An antibody Fv against chicken otoraplin

The surface of chicken otoraplin considered here is a patch of beta strands and their neighbouring loops, where tyrosines and leucines lie among histidines and charged side chains. Every structure and outcome below is computed rather than measured, with changes in binding taken from a model's assessment of predicted interfaces.

The target sequence is: IFMDKLASKKLCADDDCVYTISLVRAEEDYNAPDCRFINIKKGQLIYVYSKLVKEKESGEFWAGSVYGEEYEDHMGTVGYFPRSLVSEQHVYQEANKTIPTTDIDFFCE

The starting Fv is: VH: EVTLKESGPALVKPTQTLTLTCTFSGFSLSTLGVYVGWIRQPPGKALEWLANISSSDKKYYNPSLKNRLTISKDTSKNQVVLTMTNMDPVDTATYYCARPDLVDIDVWGQGTMVTVSS VL: DIQMTQSPSSLSASVGDRVTITCLASEDISILLAWYQQKPGKAPKLLIYATDNLQSGVPSRFSGSGSGTDYTLTISSLQPEDFATYYCQQNKKFPLTFGGGTKVEIK

Predicted structure:
């Protein structure tokens, strides 16, 4: 289903938002409130692919996938999580491309 | 259940081109952040990284090999191919296909021994 | 290229000993350091990723630490199955590079 947009713009390292921007570590647990978001557990490493441009008081959200032994292909589903709950361990490529979000960015099951 | 298996010749003559194929299962190279790569190990010596290819078709090569390497993928067949030109006896090694990531190399094939001699 | 200097190149130890292996990078690798165990005739096996994260199925007697250029693998109480060669590997930038290895032998 198409969910409400969390933001109108996003920052990516490439035009298609497929390059990894950074590696972050979760400093706190996060329980996804709906299918746009992903669950994270304290201590997990997360690959970041895009950073939503903050609007209003909704908080700043990044999009990423959890690196973990729990997934056979090493990558979980891509989803959003609060930037405030992670610490950036390494930046692979700066997110210098400003790209409009679309309905697909917030389509999930 | 994730596996990678190397295939190719066990013996190559000097100056010939080595072609190795990695066939993998249990994961897809179309998933973001996934790589497949090659590492070699001469008998009794340390590991040497050769090349990686990403899901987005970004390719990385060990520059010490003077453009002797080419890596490519066929996502529909779950295969990655490494080509190494102008083989020399010093290139005798076990060649591993592996699944590197941005933080580690978590799954390794069993390796295939390639001997370069006349 | 980032040079990885691993020490010692070999060591002899008894079951139950605490073993420490060090890996020195020629420049800051920002915690992007993995450790592997390799037994003769076998492929390397991942032990630790991103300095201190233990891979699933790896015993808790293995631990990693470090930052910047200095990294350490520790085996708190050596077991018979731990006699192997250990390699460090940096993931900060290409080319990916490995340490020269540390062979851990029975005394």
């Amino acid at each position: 289903i198409f969910m409400d947009k969390l933001a109108s713009k996003k920052l990516c390292a490439d035009d298609d938002c497929v390059y990894t921007i950074s590696l972050v570590r979760a400093e706190e647990d996060y329980n996804a409130p709906d299918c746009r978001f992903i669950n994270i557990k304290k201590g997990q490493l997360i690959y970041v692919y895009s950073k939503l441009v903050k609007e209003k008081e909704s908080g700043e959200f990044w999009a990423g996938s959890v690196y973990g032994e729990e997934y056979e292909d090493h990558m979980g589903t891509v989803g959003y999580f609060p930037r405030s709950l992670v610490s950036e361990q390494h930046v692979y490529q700066e997110a210098n491309k400003t790209i409009p979000t679309t309905d697909i960015d917030f389509f999930c099951e | 259940e994730v596996t990678l298996k190397e295939s190719g010749p066990a013996l190559v003559k000097p100056t010939q081109t080595l072609t190795l194929t990695c066939t993998f299962s249990g994961f897809s190279l179309s998933t973001l952040g996934v790589y497949v790569g090659w590492i070699r190990q001469p008998p009794g010596k340390a590991l040497e990284w050769l090349a990686n290819i990403s899901s987005s078709d970004k390719k990385y090569y060990n520059p010490s090999l003077k453009n002797r390497l080419t890596i490519s993928k066929d996502t529909s067949k779950n295969q990655v191919v490494l080509t190494m030109t102008n083989m020399d006896p010093v290139d005798t090694a076990t060649y591993y296909c592996a699944r590197p990531d941005l933080v580690d190399i978590d799954v390794w094939g069993q390796g295939t021994m390639v001997t370069v001699s006349s | 290229d980032i040079q990885m200097t691993q020490s010692p190149s070999s060591l002899s130890a008894s079951v139950g000993d605490r073993v420490t292996i060090t890996c020195l990078a020629s420049e800051d690798i920002s915690i992007l350091l993995a450790w592997y165990q390799q037994k003769p005739g076998k492929a390397p096996k991942l032990l630790i990723y991103a300095t201190d994260n233990l891979q699933s199925g790896v015993p808790s007697r293995f631990s990693g630490s470090g930052s910047g250029t200095d990294y350490t693998l520790t085996i708190s109480s050596l077991q018979p199955e731990d006699f192997a060669t250990y390699y460090c590997q940096q993931n900060k930038k290409f080319p990916l590079t490995f340490g020269g290895g540390t062979k851990v032998e029975i005394k």

The target's strands contribute Leu23, Arg25, Gly43, Leu45, Tyr47, Gln89 and His90, while its loops supply Val18, Tyr19, Thr20, Tyr67, Glu69, Asp73, His74, Met75 and Tyr92. Binder residues are marked HC for the heavy chain or LC for the light chain, and unmarked residues belong to the target. Numbering runs sequentially along each chain, without an antibody scheme. Each trial modifies the working design, the best so far. At first this is the starting Fv, which the model cannot place reliably on the target.

Trial 1 makes the swap LC S30D in CDR-L1, and the variant is predicted to bind worse. A small hydroxyl gives way to a negative charge, but neither version has a dependable pose, so contacts cannot explain the loss.

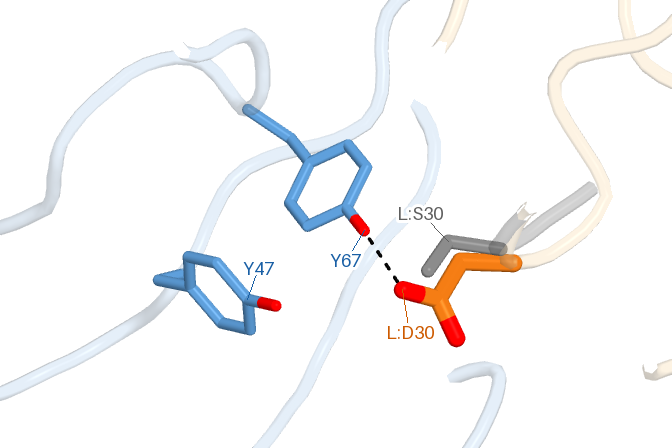
LC S30D near target Tyr47 and Tyr67, with the old binder laid onto the new pose, the old side chain gray, the new one orange and target residues blue. Only one of the repeated predictions is pictured each time, with dashes for its possible hydrogen bonds; the discussion ignores those that don't recur across predictions.

Trial 2, LC L32K in CDR-L1, is expected to give a weaker binder. A flexible cation replaces a hydrophobic side chain, again with no trustworthy placement to interpret.

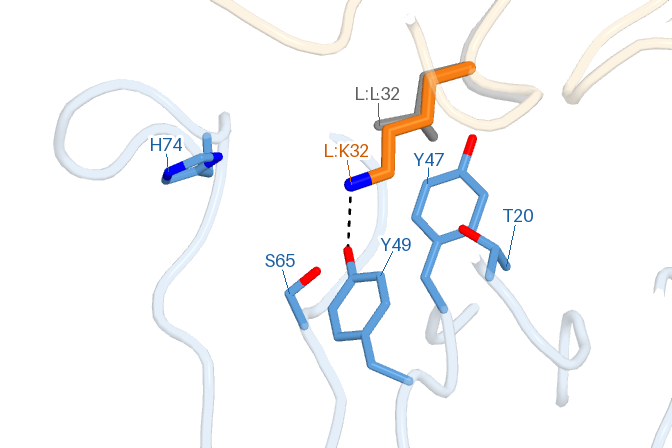
LC L32K overlaid in the new pose, with target Thr20, Tyr47, Tyr49, Ser65 and His74.

Trial 3 combines HC K58Y in CDR-H2, HC D106A in CDR-H3 and LC Y49I in the framework, and is inferior by the score. Two charges go, and one ring is gained as another is lost. The docking stays uncertain, and the starting Fv remains the working design.

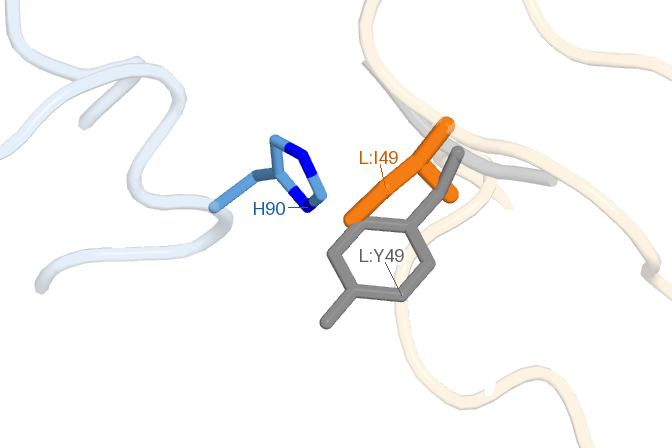
LC Y49I overlaid in the new pose, with target His90.

Trial 4 brings together HC L32F in CDR-H1, HC V103I in CDR-H3 and LC K92V in CDR-L3, and predicted binding is far stronger. The Fv now has a well-defined position. HC Phe32 lies against Tyr19 and Thr20, HC Ile103 nestles among Leu23, Tyr47 and Tyr67, and LC Val92 rests on His90. Each swap makes its position more hydrophobic, which plausibly suits a surface so rich in rings, though none can be credited alone. All three enter the working design.

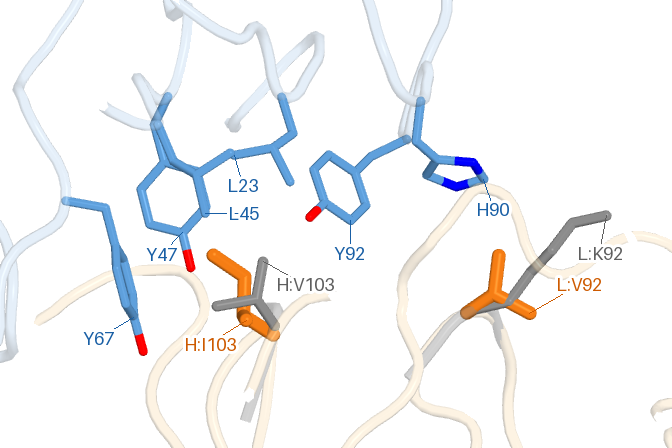
HC V103I and LC K92V with target Leu23, Leu45, Tyr47, Tyr67, His90 and Tyr92.

Trial 5 tries HC T31K in CDR-H1, HC I103F and LC I31Q in CDR-L1, and is predicted to bind far worse. Beforehand, HC Thr31 hydrogen-bonds to Asp73 and touches Met75, HC Ile103 sits in its hydrophobic cluster, and LC Ile31 leans on Gln89. Afterwards the pose is unreliable. Phenylalanine may crowd the cluster, but either accompanying swap could be responsible.

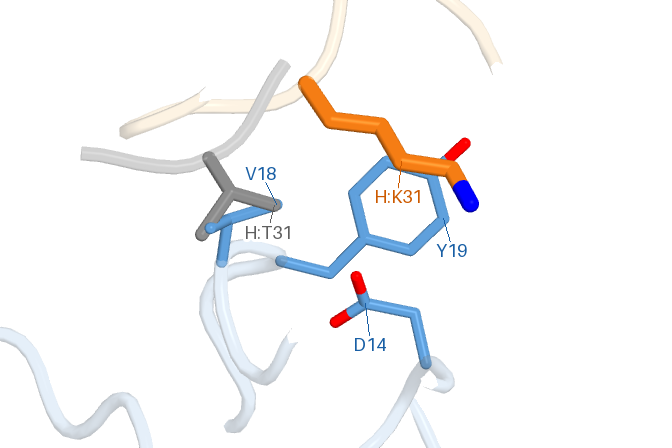
HC T31K overlaid in the new pose, with target Asp14, Val18 and Tyr19.

Trial 6 puts HC S30Y in CDR-H1 and LC D52W and LC N53W in CDR-L2; a much weaker binder is expected. HC Ser30 has no consistent partner and LC Asn53 only grazes Arg25, Gly43 and Leu45, but LC Asp52 forms a salt bridge with Arg25. Removing that charge pair while adding bulky rings may be why the variant no longer docks convincingly.

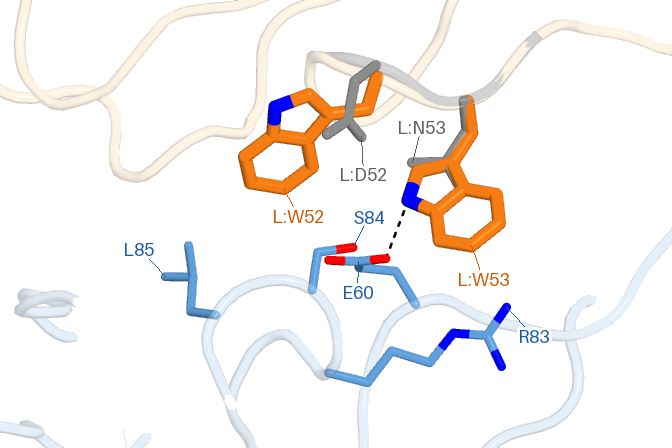
LC N53W and LC D52W overlaid in the new pose, with target Glu60, Arg83, Ser84 and Leu85.

Trial 7 repeats LC S30D on the current working design, and predicted binding is essentially unchanged. Aspartate, like serine, hydrogen-bonds to His90 and lies against it. Elsewhere HC Phe27 gains contact with Glu72, including a backbone hydrogen bond, and Glu69 trades packing with LC Ser56 for LC Tyr49. The swap is not kept, but the contrast with trial 1 shows that its effect depends on the background.

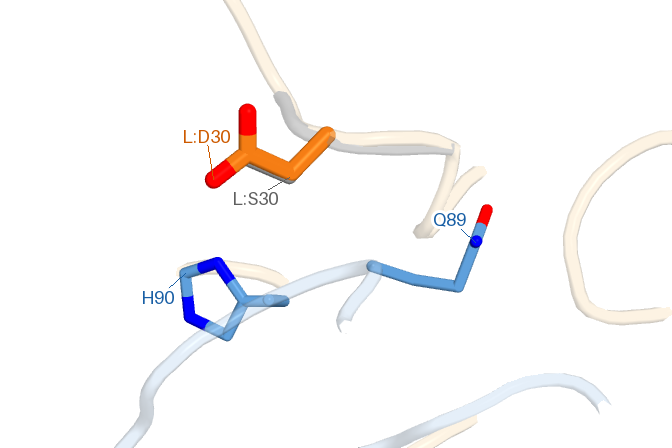
LC S30D with target Gln89 and His90.

Trial 8, with HC D101I and HC D106H in CDR-H3 plus LC S30Q, is far inferior by the score. In the working design HC Asp101 hydrogen-bonds to Tyr67 and His74, HC Asp106 to His74, and LC Ser30 to His90. The variant has no settled pose. Isoleucine's side chain cannot hydrogen-bond, so disruption of this polar network is a reasonable suspicion.

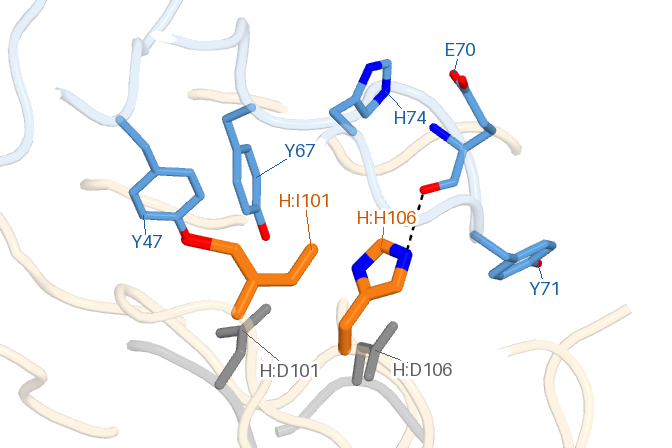
HC D101I and HC D106H with target Tyr47, Tyr67, Glu70, Tyr71 and His74.

Trial 9 makes HC S28N in CDR-H1, HC R99S in CDR-H3 and LC Y49L, and predicted binding is much weaker. HC Ser28 merely brushes Asp73, whereas HC Arg99 forms a salt bridge with it, and LC Tyr49 lies across Leu45 and Tyr67. Losing the cation, the ring or both could account for the now uncertain placement.

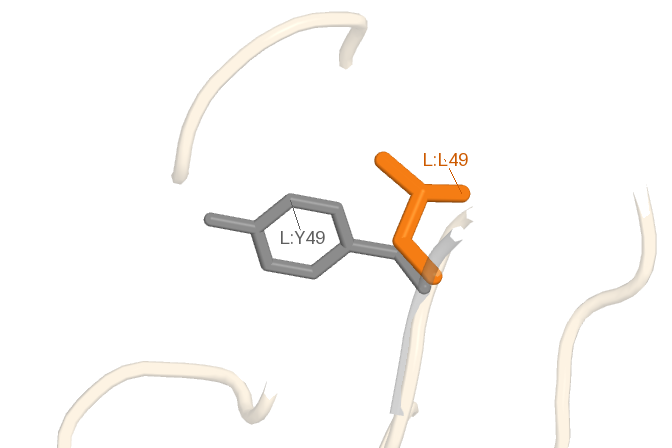
LC Y49L overlaid in the new pose, with no target residue near enough to draw.

Trial 10 is the single CDR-H3 swap HC D104T, which is predicted to bind better. The aspartate hydrogen-bonds to Tyr67, while the threonine hardly reaches it, so the contacts do not explain the gain. Perhaps stripping water from a carboxylate here costs more than its hydrogen bond repays. HC Thr104 joins the working design.

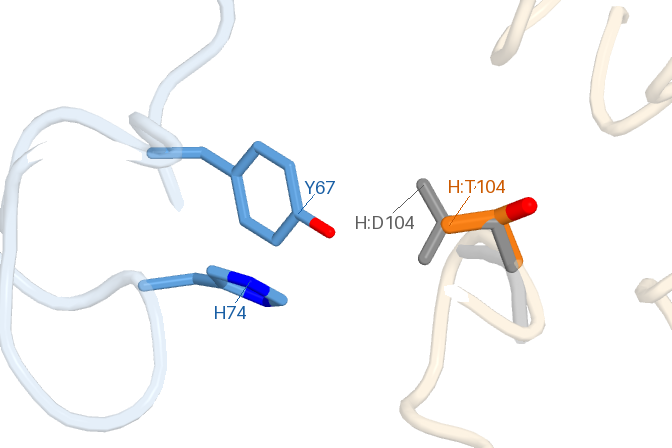
HC D104T with target Tyr67 and His74.

Trial 11 combines LC S30E, LC I31F and LC V92F, and the result is expected to be a far weaker binder. LC Ser30 and LC Val92 both meet His90, with LC Ile31 next door on Gln89. Enlarging all three may overfill this corner, although the variant's pose is too doubtful to confirm it.

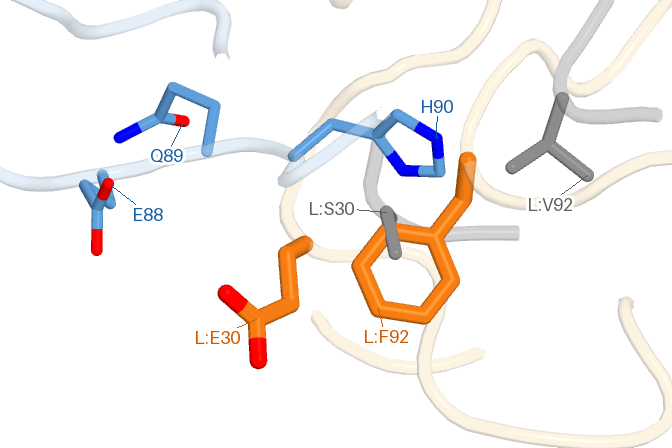
LC S30E and LC V92F with target Glu88, Gln89 and His90.

Trial 12 introduces HC D101N and HC L102M in CDR-H3 along with LC D52E, and is slightly inferior by the score. HC Met102 retains leucine's packing against Thr20, Tyr47 and Tyr92 and the backbone hydrogen bond to Tyr92. LC Glu52 preserves the Arg25 salt bridge and adds packing there. HC Asn101 still bonds to Tyr67 but not to His74, which also loses HC Asp106. New backbone hydrogen bonds, from HC Phe32 to His74 and LC Ala50 to Arg25, may partly compensate.

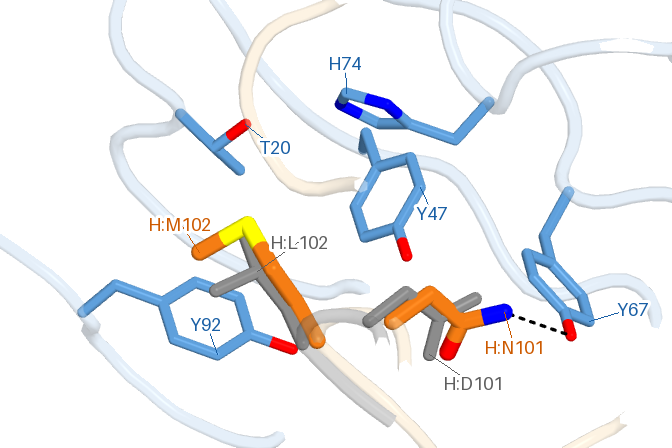
HC L102M and HC D101N with target Thr20, Tyr47, Tyr67, His74 and Tyr92.

Trial 13 tests LC V92Y alone, and predicted binding is weaker. Tyrosine rests on His90 as valine does, and the differences appear farther away. Hydrogen bonds vanish between HC Thr31 and Asp73, and between His74 and both HC Asp101 and HC Asp106, while HC Glu1 approaches the like charges of Glu70 and Asp73. In this background the larger ring may shift how the whole Fv sits.

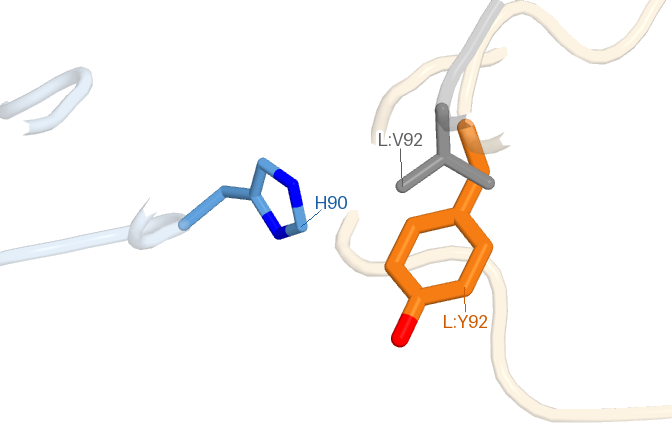
LC V92Y with target His90.

Trial 14 joins HC V34I in CDR-H1, LC S30D and LC Q55K in CDR-L2, and is slightly superior by the score. HC Ile34 presses against Asp73, which valine only skims. LC Lys55 turns glutamine's hydrogen bond with Glu69 into a salt bridge, LC Asp30 keeps serine's His90 contacts, and HC Arg99 gains a hydrogen bond to His74. A closer fit to the acidic loop is a possible cause, but the contributions cannot be separated. All three swaps are carried forward.

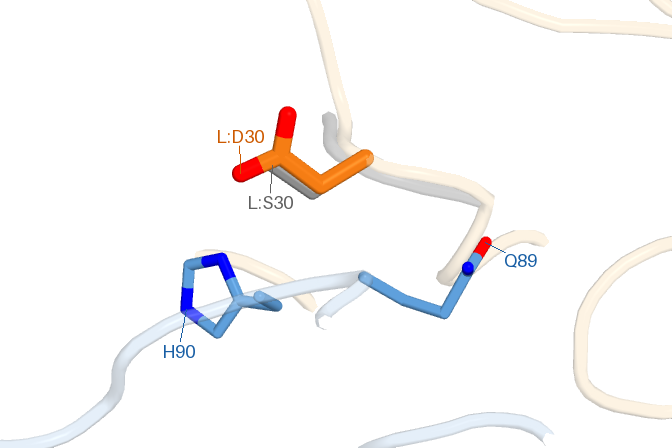
LC S30D beside target Gln89 and His90.

Trial 15 makes HC D101W, which is predicted to bind far worse. The aspartate that links Tyr67 and His74 becomes a bulky indole, and the model loses its reliable placement. This swap stands alone, so the position clearly matters, probably through size, hydrogen bonding or both.

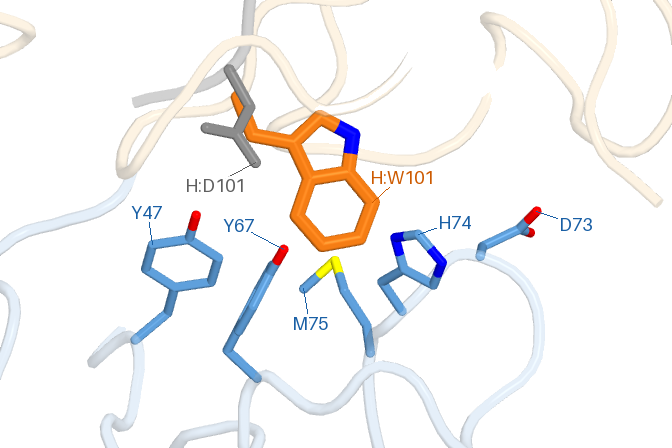
HC D101W with target Tyr47, Tyr67, Asp73, His74 and Met75.

Trial 16 applies HC I103V, LC K55Q and LC V92Y, and is predicted to bind about as well as the working design, which stays. HC Val103 reaches Leu23, Tyr47 and Tyr67 as isoleucine does, LC Gln55 returns to hydrogen-bonding Glu69, and LC Tyr92 keeps the His90 contact. LC Asn53 also gains packing with Leu45. The tyrosine's penalty in trial 13 therefore seems to be relieved or offset in this setting.

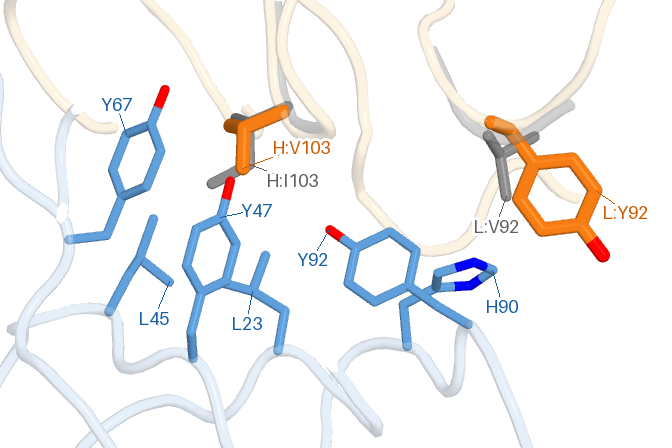
HC I103V and LC V92Y with target Leu23, Leu45, Tyr47, Tyr67, His90 and Tyr92.

Trial 17 uses HC D101T, HC L102V and LC L32F, and a much weaker binder is expected. The original residues hold Tyr67 and His74, the patch of Thr20, Tyr47 and Tyr92, and His90, respectively. No dependable pose remains. Beta-branched side chains may fit this part of CDR-H3 poorly, or the new ring may crowd His90.

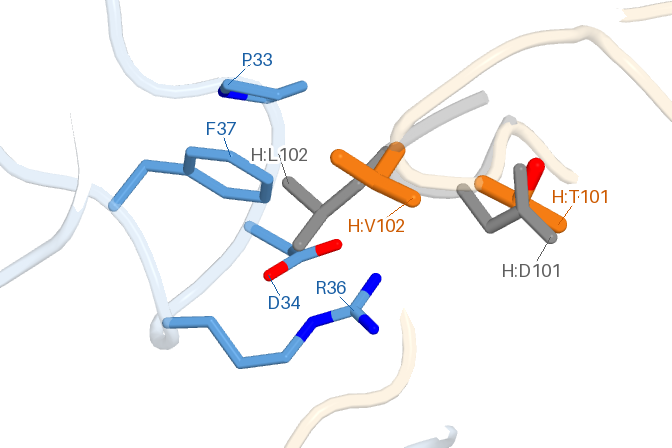
HC L102V and HC D101T overlaid in the new pose, with target Pro33, Asp34, Arg36 and Phe37.

Trial 18 combines HC F32M, HC L102M and the CDR-L2 swap LC A50D, and predicted binding is far weaker. The docking becomes uncertain. Since HC Met102 keeps leucine's contacts in trial 12, suspicion falls more on losing the HC Phe32 ring beside Tyr19 and Thr20, or on placing a charge where LC Ala50 lightly touches Arg25 and Leu45.

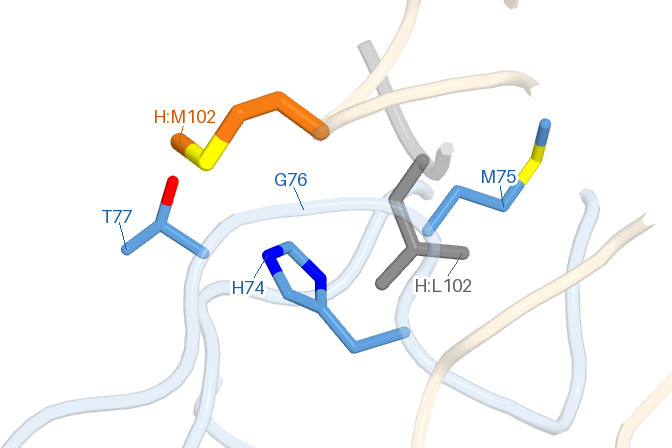
HC L102M overlaid in the new pose, with target His74, Met75, Gly76 and Thr77.

The best design overall comes from trial 14. It carries HC L32F, V34I, V103I and D104T together with LC S30D, Q55K and K92V, has a confidently modelled interface, and is predicted to bind far better than the start.

Its sequence is: VH: EVTLKESGPALVKPTQTLTLTCTFSGFSLSTFGIYVGWIRQPPGKALEWLANISSSDKKYYNPSLKNRLTISKDTSKNQVVLTMTNMDPVDTATYYCARPDLITIDVWGQGTMVTVSS VL: DIQMTQSPSSLSASVGDRVTITCLASEDIDILLAWYQQKPGKAPKLLIYATDNLKSGVPSRFSGSGSGTDYTLTISSLQPEDFATYYCQQNVKFPLTFGGGTKVEIK

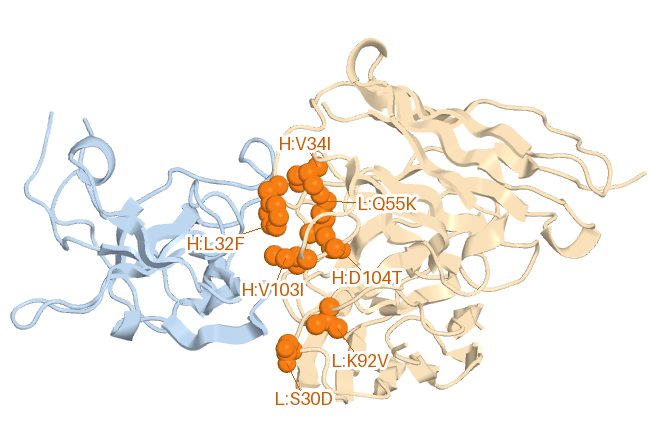
The whole final complex, with the target pale blue, the binder pale orange and side chains that differ from the start as orange spheres.

The predictions favor a binder that covers this target's tyrosines with moderately sized hydrophobic side chains: leucine at HC 102 against Tyr47 and Tyr92, and isoleucine, or perhaps valine, at HC 103 among Leu23, Tyr47 and Tyr67. The rings of HC Phe32 and LC Tyr49 extend that packing, and HC 104 does better as neutral threonine than as aspartate.

Around this core they favor matched polar partners: HC Asp101 and HC Asp106 for His74, HC Arg99 and HC Thr31 for Asp73, an acid at LC 52 for Arg25, and lysine or glutamine at LC 55 for Glu69. Near Gln89 and His90, they prefer serine or aspartate at LC 30 and aliphatic residues at LC 31, 32 and 92, with tyrosine at LC 92 tolerated only in combination. They argue most directly against tryptophan at HC 101 and, on the less specific evidence of grouped swaps, against removing the salt bridges to Arg25 and Asp73 or loading the light-chain loops with several bulky side chains at once.